The target was Activator of Hsp90 ATPase homologue 1/2-like C-terminal domain-containing protein, from unclassified Mycoplasmatota.

Target sequence: MMKYKVDLLIDAPIEDVFELYTTQEHFENWEIGLKRIESEVLDIFSKDSVSYLIFDNHGQEMKMKMTIKDKIEPDYLDVVYEVAGAYNRCKNKFFQENGQTLWVMDVEFVFDKDMGIPIERFIEKTKSGMDIFKHYVIEQQMKK

Starting nanobody, numbered sequentially along the chain: EVQLVESGGGLVQAGGSLRLSCVASGIISELAVRAWYRQPPGNERDWVATIIATRLLYADSVKGRFTVSRDNAKNTLYLQMNSLEPEDTATYYCWDAVNDIWGQGTLVTVSS

Predicted complex (target, then binder):
């Protein structure tokens, strides 16, 4: 089991950040490689919803199960992502900081087998993904 | 039963390139977690690169020089190795984390 925290400051109000993070249309725009979402519910970010994310993973489709464990507007989203052999839970916390939003992600990975991968590699990928969303938020702010 | 067979190893001069292949036979029900490891002569097995779902992860020593890819139609995982250095000399193994299965390894020798 691997656990770590990453934080990032976004130059936007908490309500704007949270809305962009929890809106399917926006999620489909910023999430790299996401081809489509298969879901039986209208709001894929509603508490207890289960959806399947279909990615273009380096030349093939890959299906990832996404479960929303909890959502508290405007400052908390608890999400589980699952594929065969790997479980990833992300508890997203948002804090209003002088007109900006501090985004803190508590990350947990559970693997079926220990892979001996340094935790820094996972932290780097998490930060990279958070930066992508941050840039998307800034772009959306400019369109207003 | 799933078996993994690596190929593509050989002798190459420093600065050169090689592409390793890992062919899986049998039914691979999930391709979410697969990896490359290497064992330098006289040393322990070291992690090289992993695919976990959509994440590509590389050891610092190979980042920027090695690229993992796959061909789903051929059940093949690739390791493209560029700008090879003598320190890359090792037996390279592929691993399927879901089934906990290793290949036999393929030897890569990088000469100066």
């Amino acid at each position: 089991m691997m656990k770590y925290k990453v934080d990032l400051l976004i130059d936007a109000p908490i309500e704007d950040v949270f809305e962009l993070y929890t809106t399917q249309e926006h999620f489909e725009n910023w999430e790299i490689g996401l081809k489509r979402i298969e879901s039986e519910v209208l709001d894929i970010f509603s508490k207890d919803s289960v959806s399947y994310l279909i990615f273009d993973n380096h030349g093939q489709e890959m299906k990832m199960k996404m479960t929303i464990k909890d959502k508290i507007e405007p400052d908390y989203l608890d999400v589980v992502y699952e594929v065969a052999g790997a479980y990833n839970r992300c508890k997203n916390k948002f804090f209003q900081e002088n007109g900006q939003t501090l985004w803190v992600m508590d990350v947990e990975f559970v693997f079926d087998k220990d892979m001996g991968i340094p935790i820094e590699r996972f932290i780097e990928k998490t930060k990279s993904g958070m930066d992508i969303f941050k840039h998307y938020v800034i772009e959306q702010q400019m369109k207003k | 039963e799933v078996q993994l067979v690596e190929s593509g190893g050989g002798l190459v001069q420093a600065g050169g390139s090689l592409r390793l292949s890992c062919v899986a036979s049998g039914i691979i029900s999930e391709l979410a977690v697969r990896a490359w490891y290497r064992q330098p002569p006289g040393n322990e097995r070291d992690w090289v690169a992993t695919i976990i779902a959509t994440r590509l992860l590389y050891a610092d020593s190979v980042k920027g020089r090695f690229t993992v890819s796959r061909d789903n139609a051929k059940n093949t995982l690739y390791l493209q190795m560029n700008s090879l250095e003598p320190e890359d000399t090792a037996t390279y193994y592929c691993w399927d984390a879901v089934n906990d299965i290793w290949g036999q390894g393929t030897l890569v020798t990088v000469s100066s």

All structures and outcomes here were predicted by computer, not measured in an assay.

## Mutant 1: position 52

The first mutation was I to V at position 52 in CDR2, where isoleucine packed against the target's F111, M115 and F122. The ranking stayed about the same, and the starting design remained the template. Valine kept F111 and M115 but lost F122, suggesting that this one contact was dispensable.

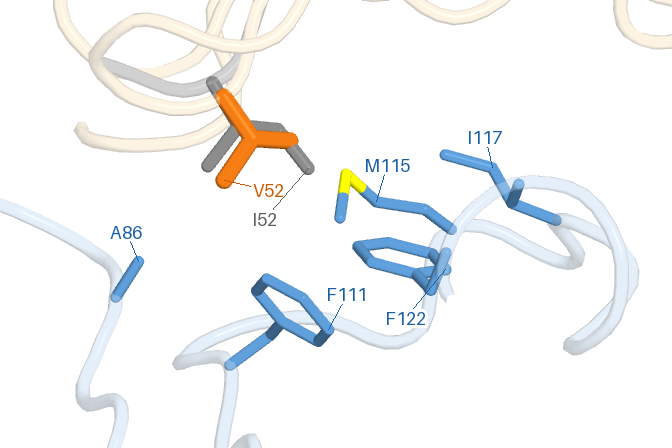
I to V at position 52 near target F111, M115 and F122, with the old side chain gray, the new one orange and target residues blue. These views use one predicted model apiece and draw its polar contacts as dashes; some don't hold up in repeat predictions, and the text doesn't count them.

## Mutant 2: positions 50 and 55

This mutant combined T to K at position 50 with R to K at position 55. In CDR2, T50 had touched target I117, and R55 had lain against target F109 and K125. It ranked far lower and was dropped. No reliable complex emerged. A charge beside hydrophobic I117 may have been costly, but the two effects could not be separated.

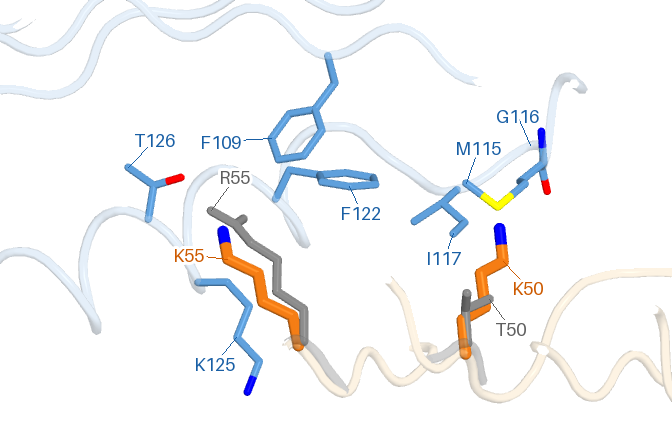
Lysines at positions 50 and 55, overlaid on the template's pose near target F109, I117 and K125.

## Mutant 3: positions 33, 50 and 58

The mutations were V to I at position 33, T to D at position 50 and Y to F at position 58. V33 in CDR1 had contacted target M115, T50 had met target I117, and Y58 had grazed target R121. Predicted affinity fell sharply, so the template stayed. The binding pose was uncertain, though a charge at position 50 was again a suspect.

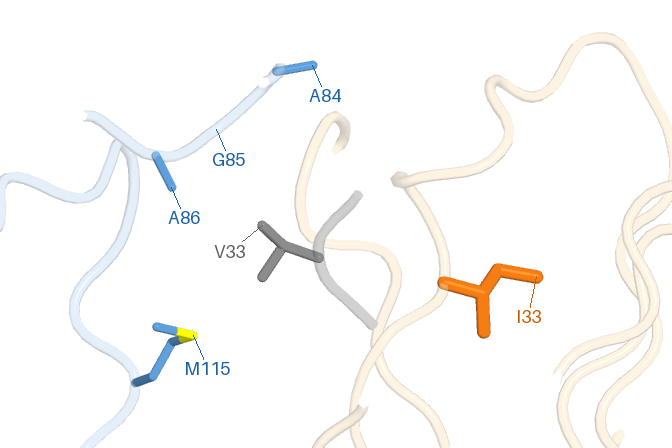
V to I at position 33, overlaid on the template's pose near target G85 and M115.

## Mutant 4: positions 54, 56 and 97

Next came T to K at position 54, L to F at position 56 and A to L at position 97. T54 had rested on target F55, while L56 touched target H58 and made a backbone hydrogen bond to target K125. A97 in CDR3 had only brushed target K113. The mutant was predicted to bind much worse and was discarded. All three side chains grew, so crowding was possible, but there was no dependable pose to check.

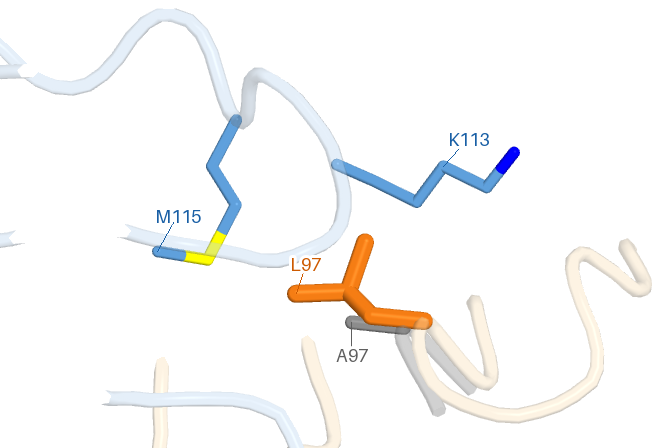
A to L at position 97, overlaid on the template's pose near target K113 and M115.

## Mutant 5: position 33

V to I at position 33 was tested alone, replacing the valine that touched target M115. It ranked higher and became the template. I33 packed against target G85 instead. Glycine leaves its backbone exposed, and the extra carbon probably helped fill the space beside it. This also pointed to the other two mutations as the trouble in mutant 3.

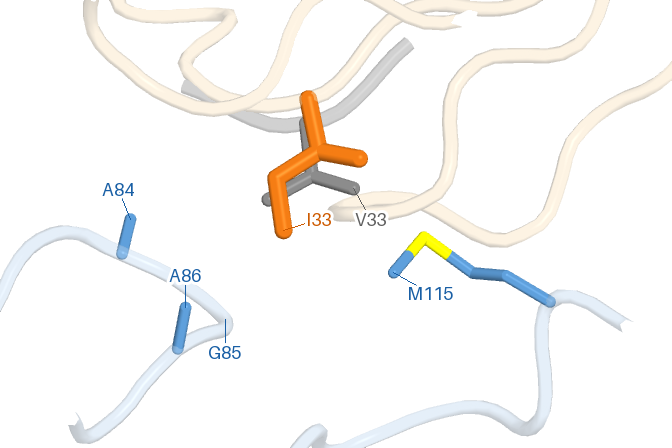
V to I at position 33 beside target A84, G85, A86 and M115.

## Mutant 6: positions 55 and 57

R to Y at position 55 was paired with L to D at position 57. R55 had contacted target F109 and K125, and L57 had nestled among target I117, R121, F122 and K125. The pair ranked far below the template and was not kept. The model could not place the binder with confidence. Aspartate plausibly suited the leucine's greasy site poorly, although the tyrosine may have contributed.

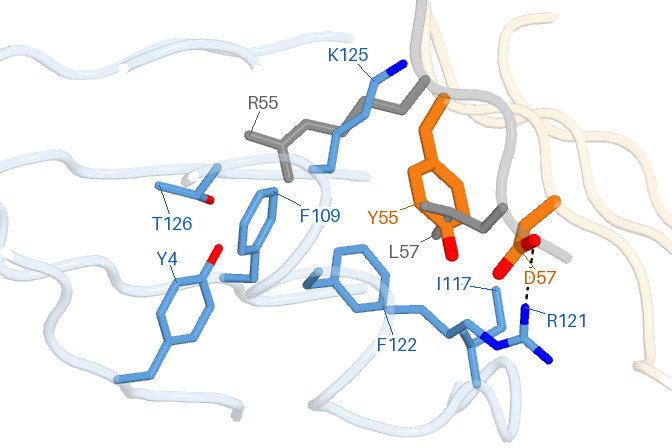
R to Y at position 55 and L to D at position 57, overlaid on the template's pose near target F109, I117, R121 and F122.

## Mutant 7: positions 32 and 53

Two alanines changed: A to S at position 32 and A to F at position 53. Both had touched target V83, and A53 also contacted target M62 and hydrogen bonded through its backbone to target N57. Predicted affinity rose, making this the new template.

S32 kept V83 and added a hydrogen bond to the target's A84 backbone. F53 kept the N57 bond and spread across target M64, Y81, E82, V83, A86, Y87, N88 and F109, apparently filling a hollow that alanine had left open. The binder's T54 and R55 also gained hydrogen bonds, to target H58 and F122 respectively. Either mutation, or both, could have driven the gain.

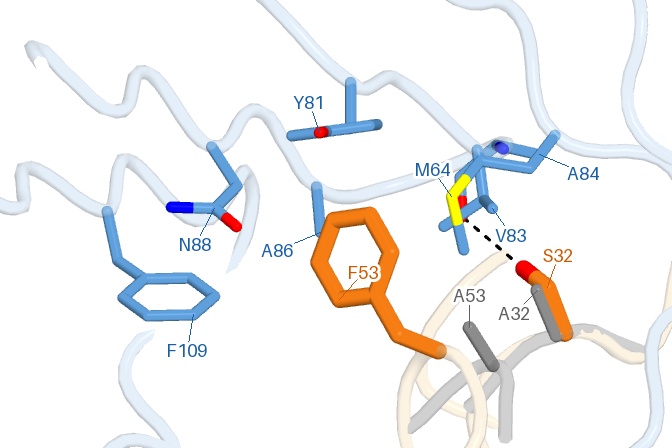
A to S at position 32 and A to F at position 53 among target M64, Y81, V83, A84 and F109.

## Mutant 8: position 32

S to N at position 32 replaced the serine that touched target V83 and bonded to the target's A84 backbone. This mutant was predicted to bind worse, so serine stayed. Asparagine retained V83 but lost the hydrogen bond, probably because its longer amide could not match the hydroxyl's geometry.

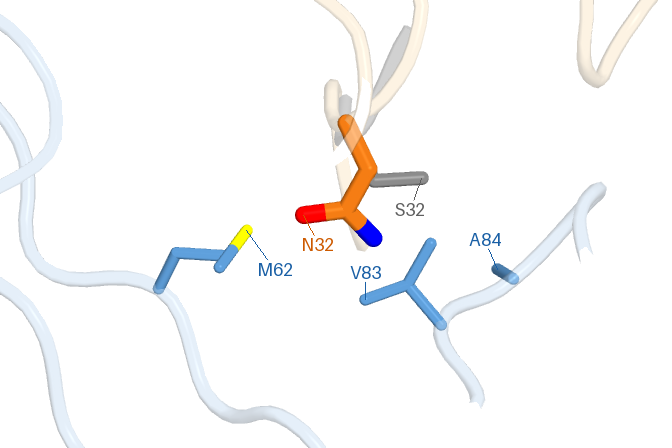
S to N at position 32 near target M62, V83 and A84.

## Mutant 9: positions 52, 54 and 56

CDR2 received I to V at position 52, T to G at position 54 and L to T at position 56. The old side chains had packed on target F111, M115 and F122 (I52), F55 (T54) and H58 (L56). The combination ranked lower and was set aside. V52 and G54 made only glancing contacts, and T56 kept just its backbone bond to target K125. The binder's F53 and R55 lost hydrogen bonds too. Since valine alone had been neutral, the other mutations, or all three together, probably loosened the loop.

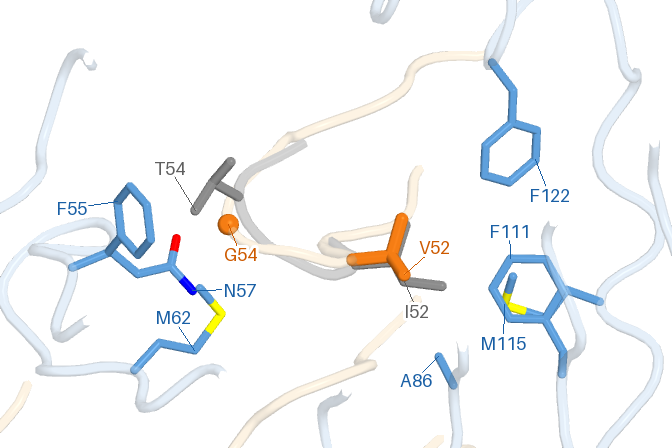
I to V at position 52 and T to G at position 54 near target F55, N57, F111 and F122.

## Mutant 10: positions 33, 50 and 100

This mutant carried I to Q at position 33, T to M at position 50 and D to E at position 100. I33 had touched target G85, T50 had touched target I117, and D100 in CDR3 had formed a salt bridge with target K113. Predicted affinity dropped steeply, and the template was retained. No convincing pose was found. Methionine is uncharged, so if position 50 underlay all three losses involving it, charge was not the whole explanation.

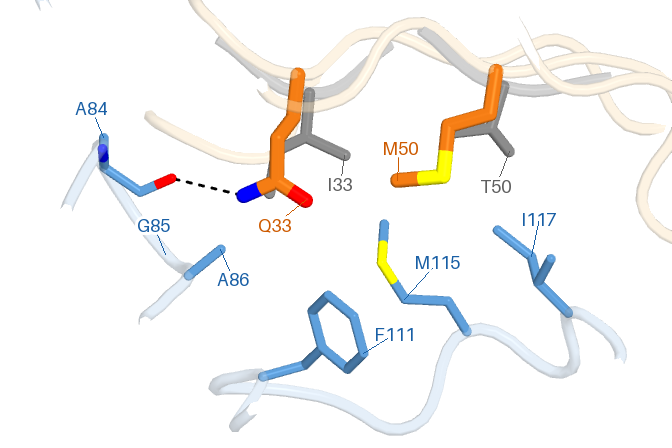
I to Q at position 33 and T to M at position 50, overlaid on the template's pose near target G85, M115 and I117.

## Mutant 11: positions 31, 34 and 55

The mutations were L to R at position 31, R to Q at position 34 and R to M at position 55. Neither CDR1 residue had steadily contacted the target. R55 had packed on target F109 and K125 and hydrogen bonded to target T126 and the F122 backbone. This mutant ranked far higher and took over as the template.

R31 reached target Q60, which lost its hydrogen bond with the binder's R70, while Q34 made no steady contact. M55 gave up arginine's hydrogen bonds and packed against target F109, F122 and K125. A neutral, flexible chain may have better suited two aromatic rings and a nearby positive charge, but no mutant isolated its contribution.

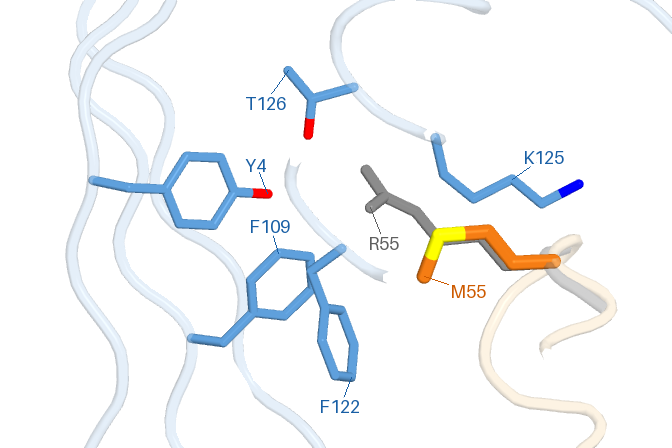
R to M at position 55 near target F109, F122, K125 and T126.

## Mutant 12: position 57

L to E at position 57 altered the residue lying against target I117, R121, F122 and K125. The mutant was predicted to bind far worse and was rejected. Glutamate formed a salt bridge with R121 but lost the other three contacts. The binder also lost L56's bond to target K125 and K63's salt bridge with target E124. The new ion pair apparently could not replace the hydrophobic packing.

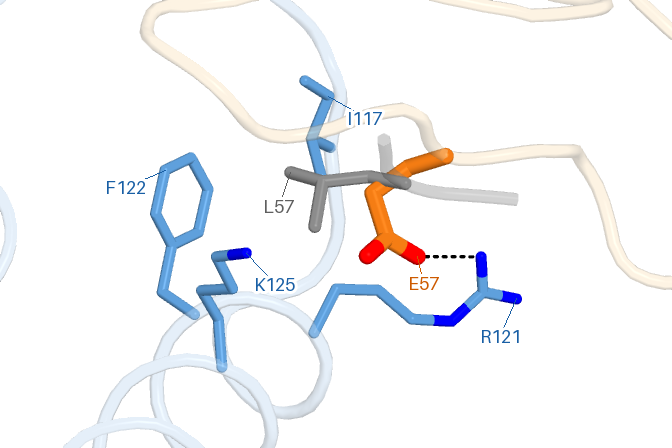
L to E at position 57 among target I117, R121, F122 and K125.

## Mutant 13: positions 29, 58 and 98

Here the mutations were S to H at position 29, Y to Q at position 58 and V to Y at position 98. S29 and Y58 had skimmed target Q60 and R121 respectively, and V98 in CDR3 had packed on target A84. The ranking fell a long way, leaving the template unchanged. H29 and Y98 both touched A84, while Q58 still barely reached R121. The binder's E30 and S32 lost their contacts with A84, suggesting that the larger rings displaced them.

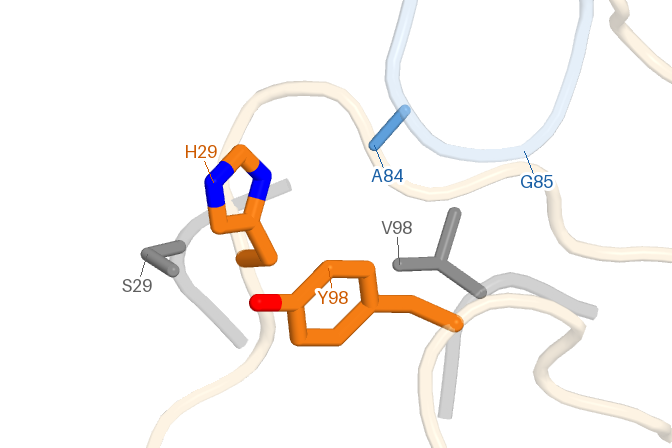
S to H at position 29 and V to Y at position 98 beside target A84 and G85.

## Mutant 14: positions 33 and 98

I to M at position 33 accompanied V to Y at position 98, where the old residues had touched target G85 and A84 respectively. Predicted affinity fell greatly, and neither was kept. M33 added target F111 and M115 to its G85 contact, and Y98 still met A84, so the contacts did not explain the loss. Tyrosine, shared with mutant 13, was a suspect.

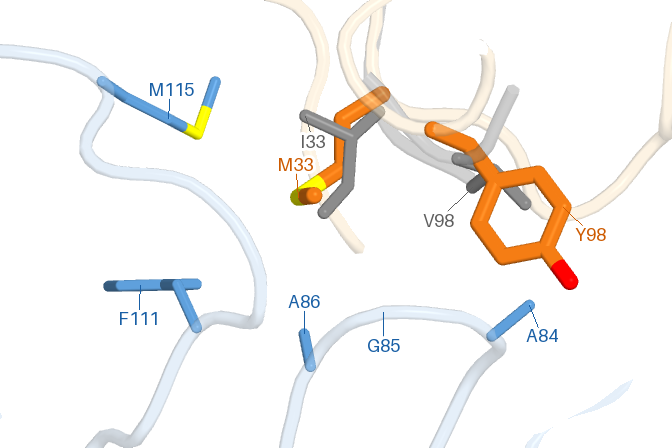
I to M at position 33 and V to Y at position 98 near target A84, G85, F111 and M115.

## Mutant 15: position 57

L to Y at position 57 put an aromatic ring where leucine had met target I117, R121, F122 and K125. It ranked lower, so leucine remained. Tyrosine kept those partners, but the binder's T54 lost target F55 and its M55 lost target F122. The bulkier ring probably shifted CDR2.

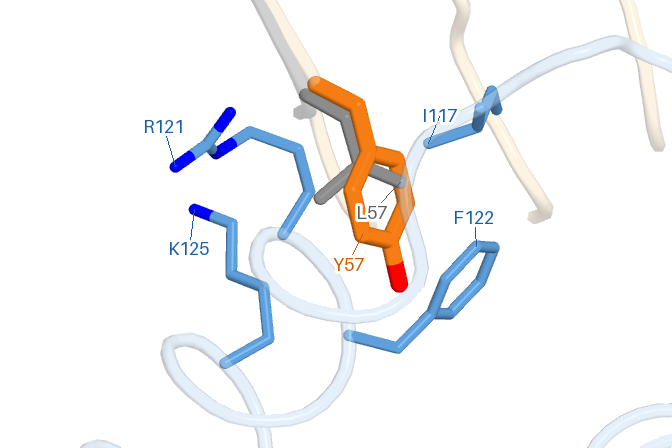
L to Y at position 57 among target I117, R121, F122 and K125.

## What the predictions favored

Mutant 11 was the best design and was predicted to bind far better than the start. It carried R31, S32, I33, Q34, F53 and M55.

Final sequence: EVQLVESGGGLVQAGGSLRLSCVASGIISERSIQAWYRQPPGNERDWVATIIFTMLLYADSVKGRFTVSRDNAKNTLYLQMNSLEPEDTATYYCWDAVNDIWGQGTLVTVSS

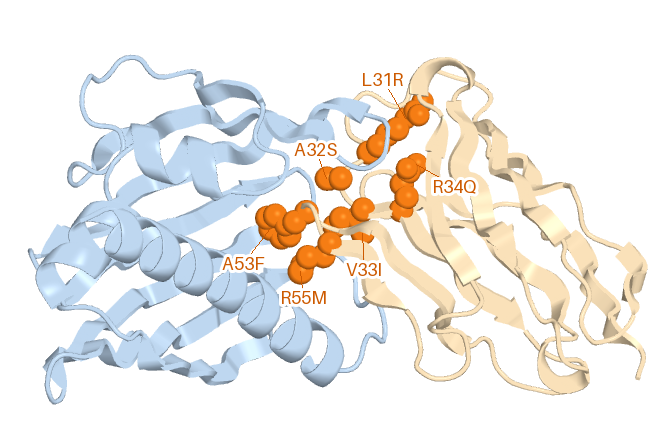
The final complex, with the target pale blue, the binder pale orange and side chains that differ from the start as orange spheres.

The predictions favored a closely fitted, largely hydrophobic CDR2. Leucine at position 57 suited the site between target I117 and the helix bearing F122, and position 52 accepted isoleucine or valine against target F111 and M115. Phenylalanine at position 53 covered the target strands around Y81 and V83, and methionine at position 55 met target F109 and F122, although both arrived with other mutations.

The target's A84–G85 loop favored a small hydrogen bond donor at position 32 and isoleucine at position 33. The binder's W47 and W95 supplied further packing, Y37 bonded to the target's M115 backbone, and D60, K63 and D100 paired with target R121, E124 and K113 respectively.

The clearest things to avoid were glutamate or tyrosine at position 57 and asparagine at position 32. Replacing T50, changing T54 and L56 together, or placing tyrosine at position 98 also looked unfavorable, though only combined mutants supported those warnings.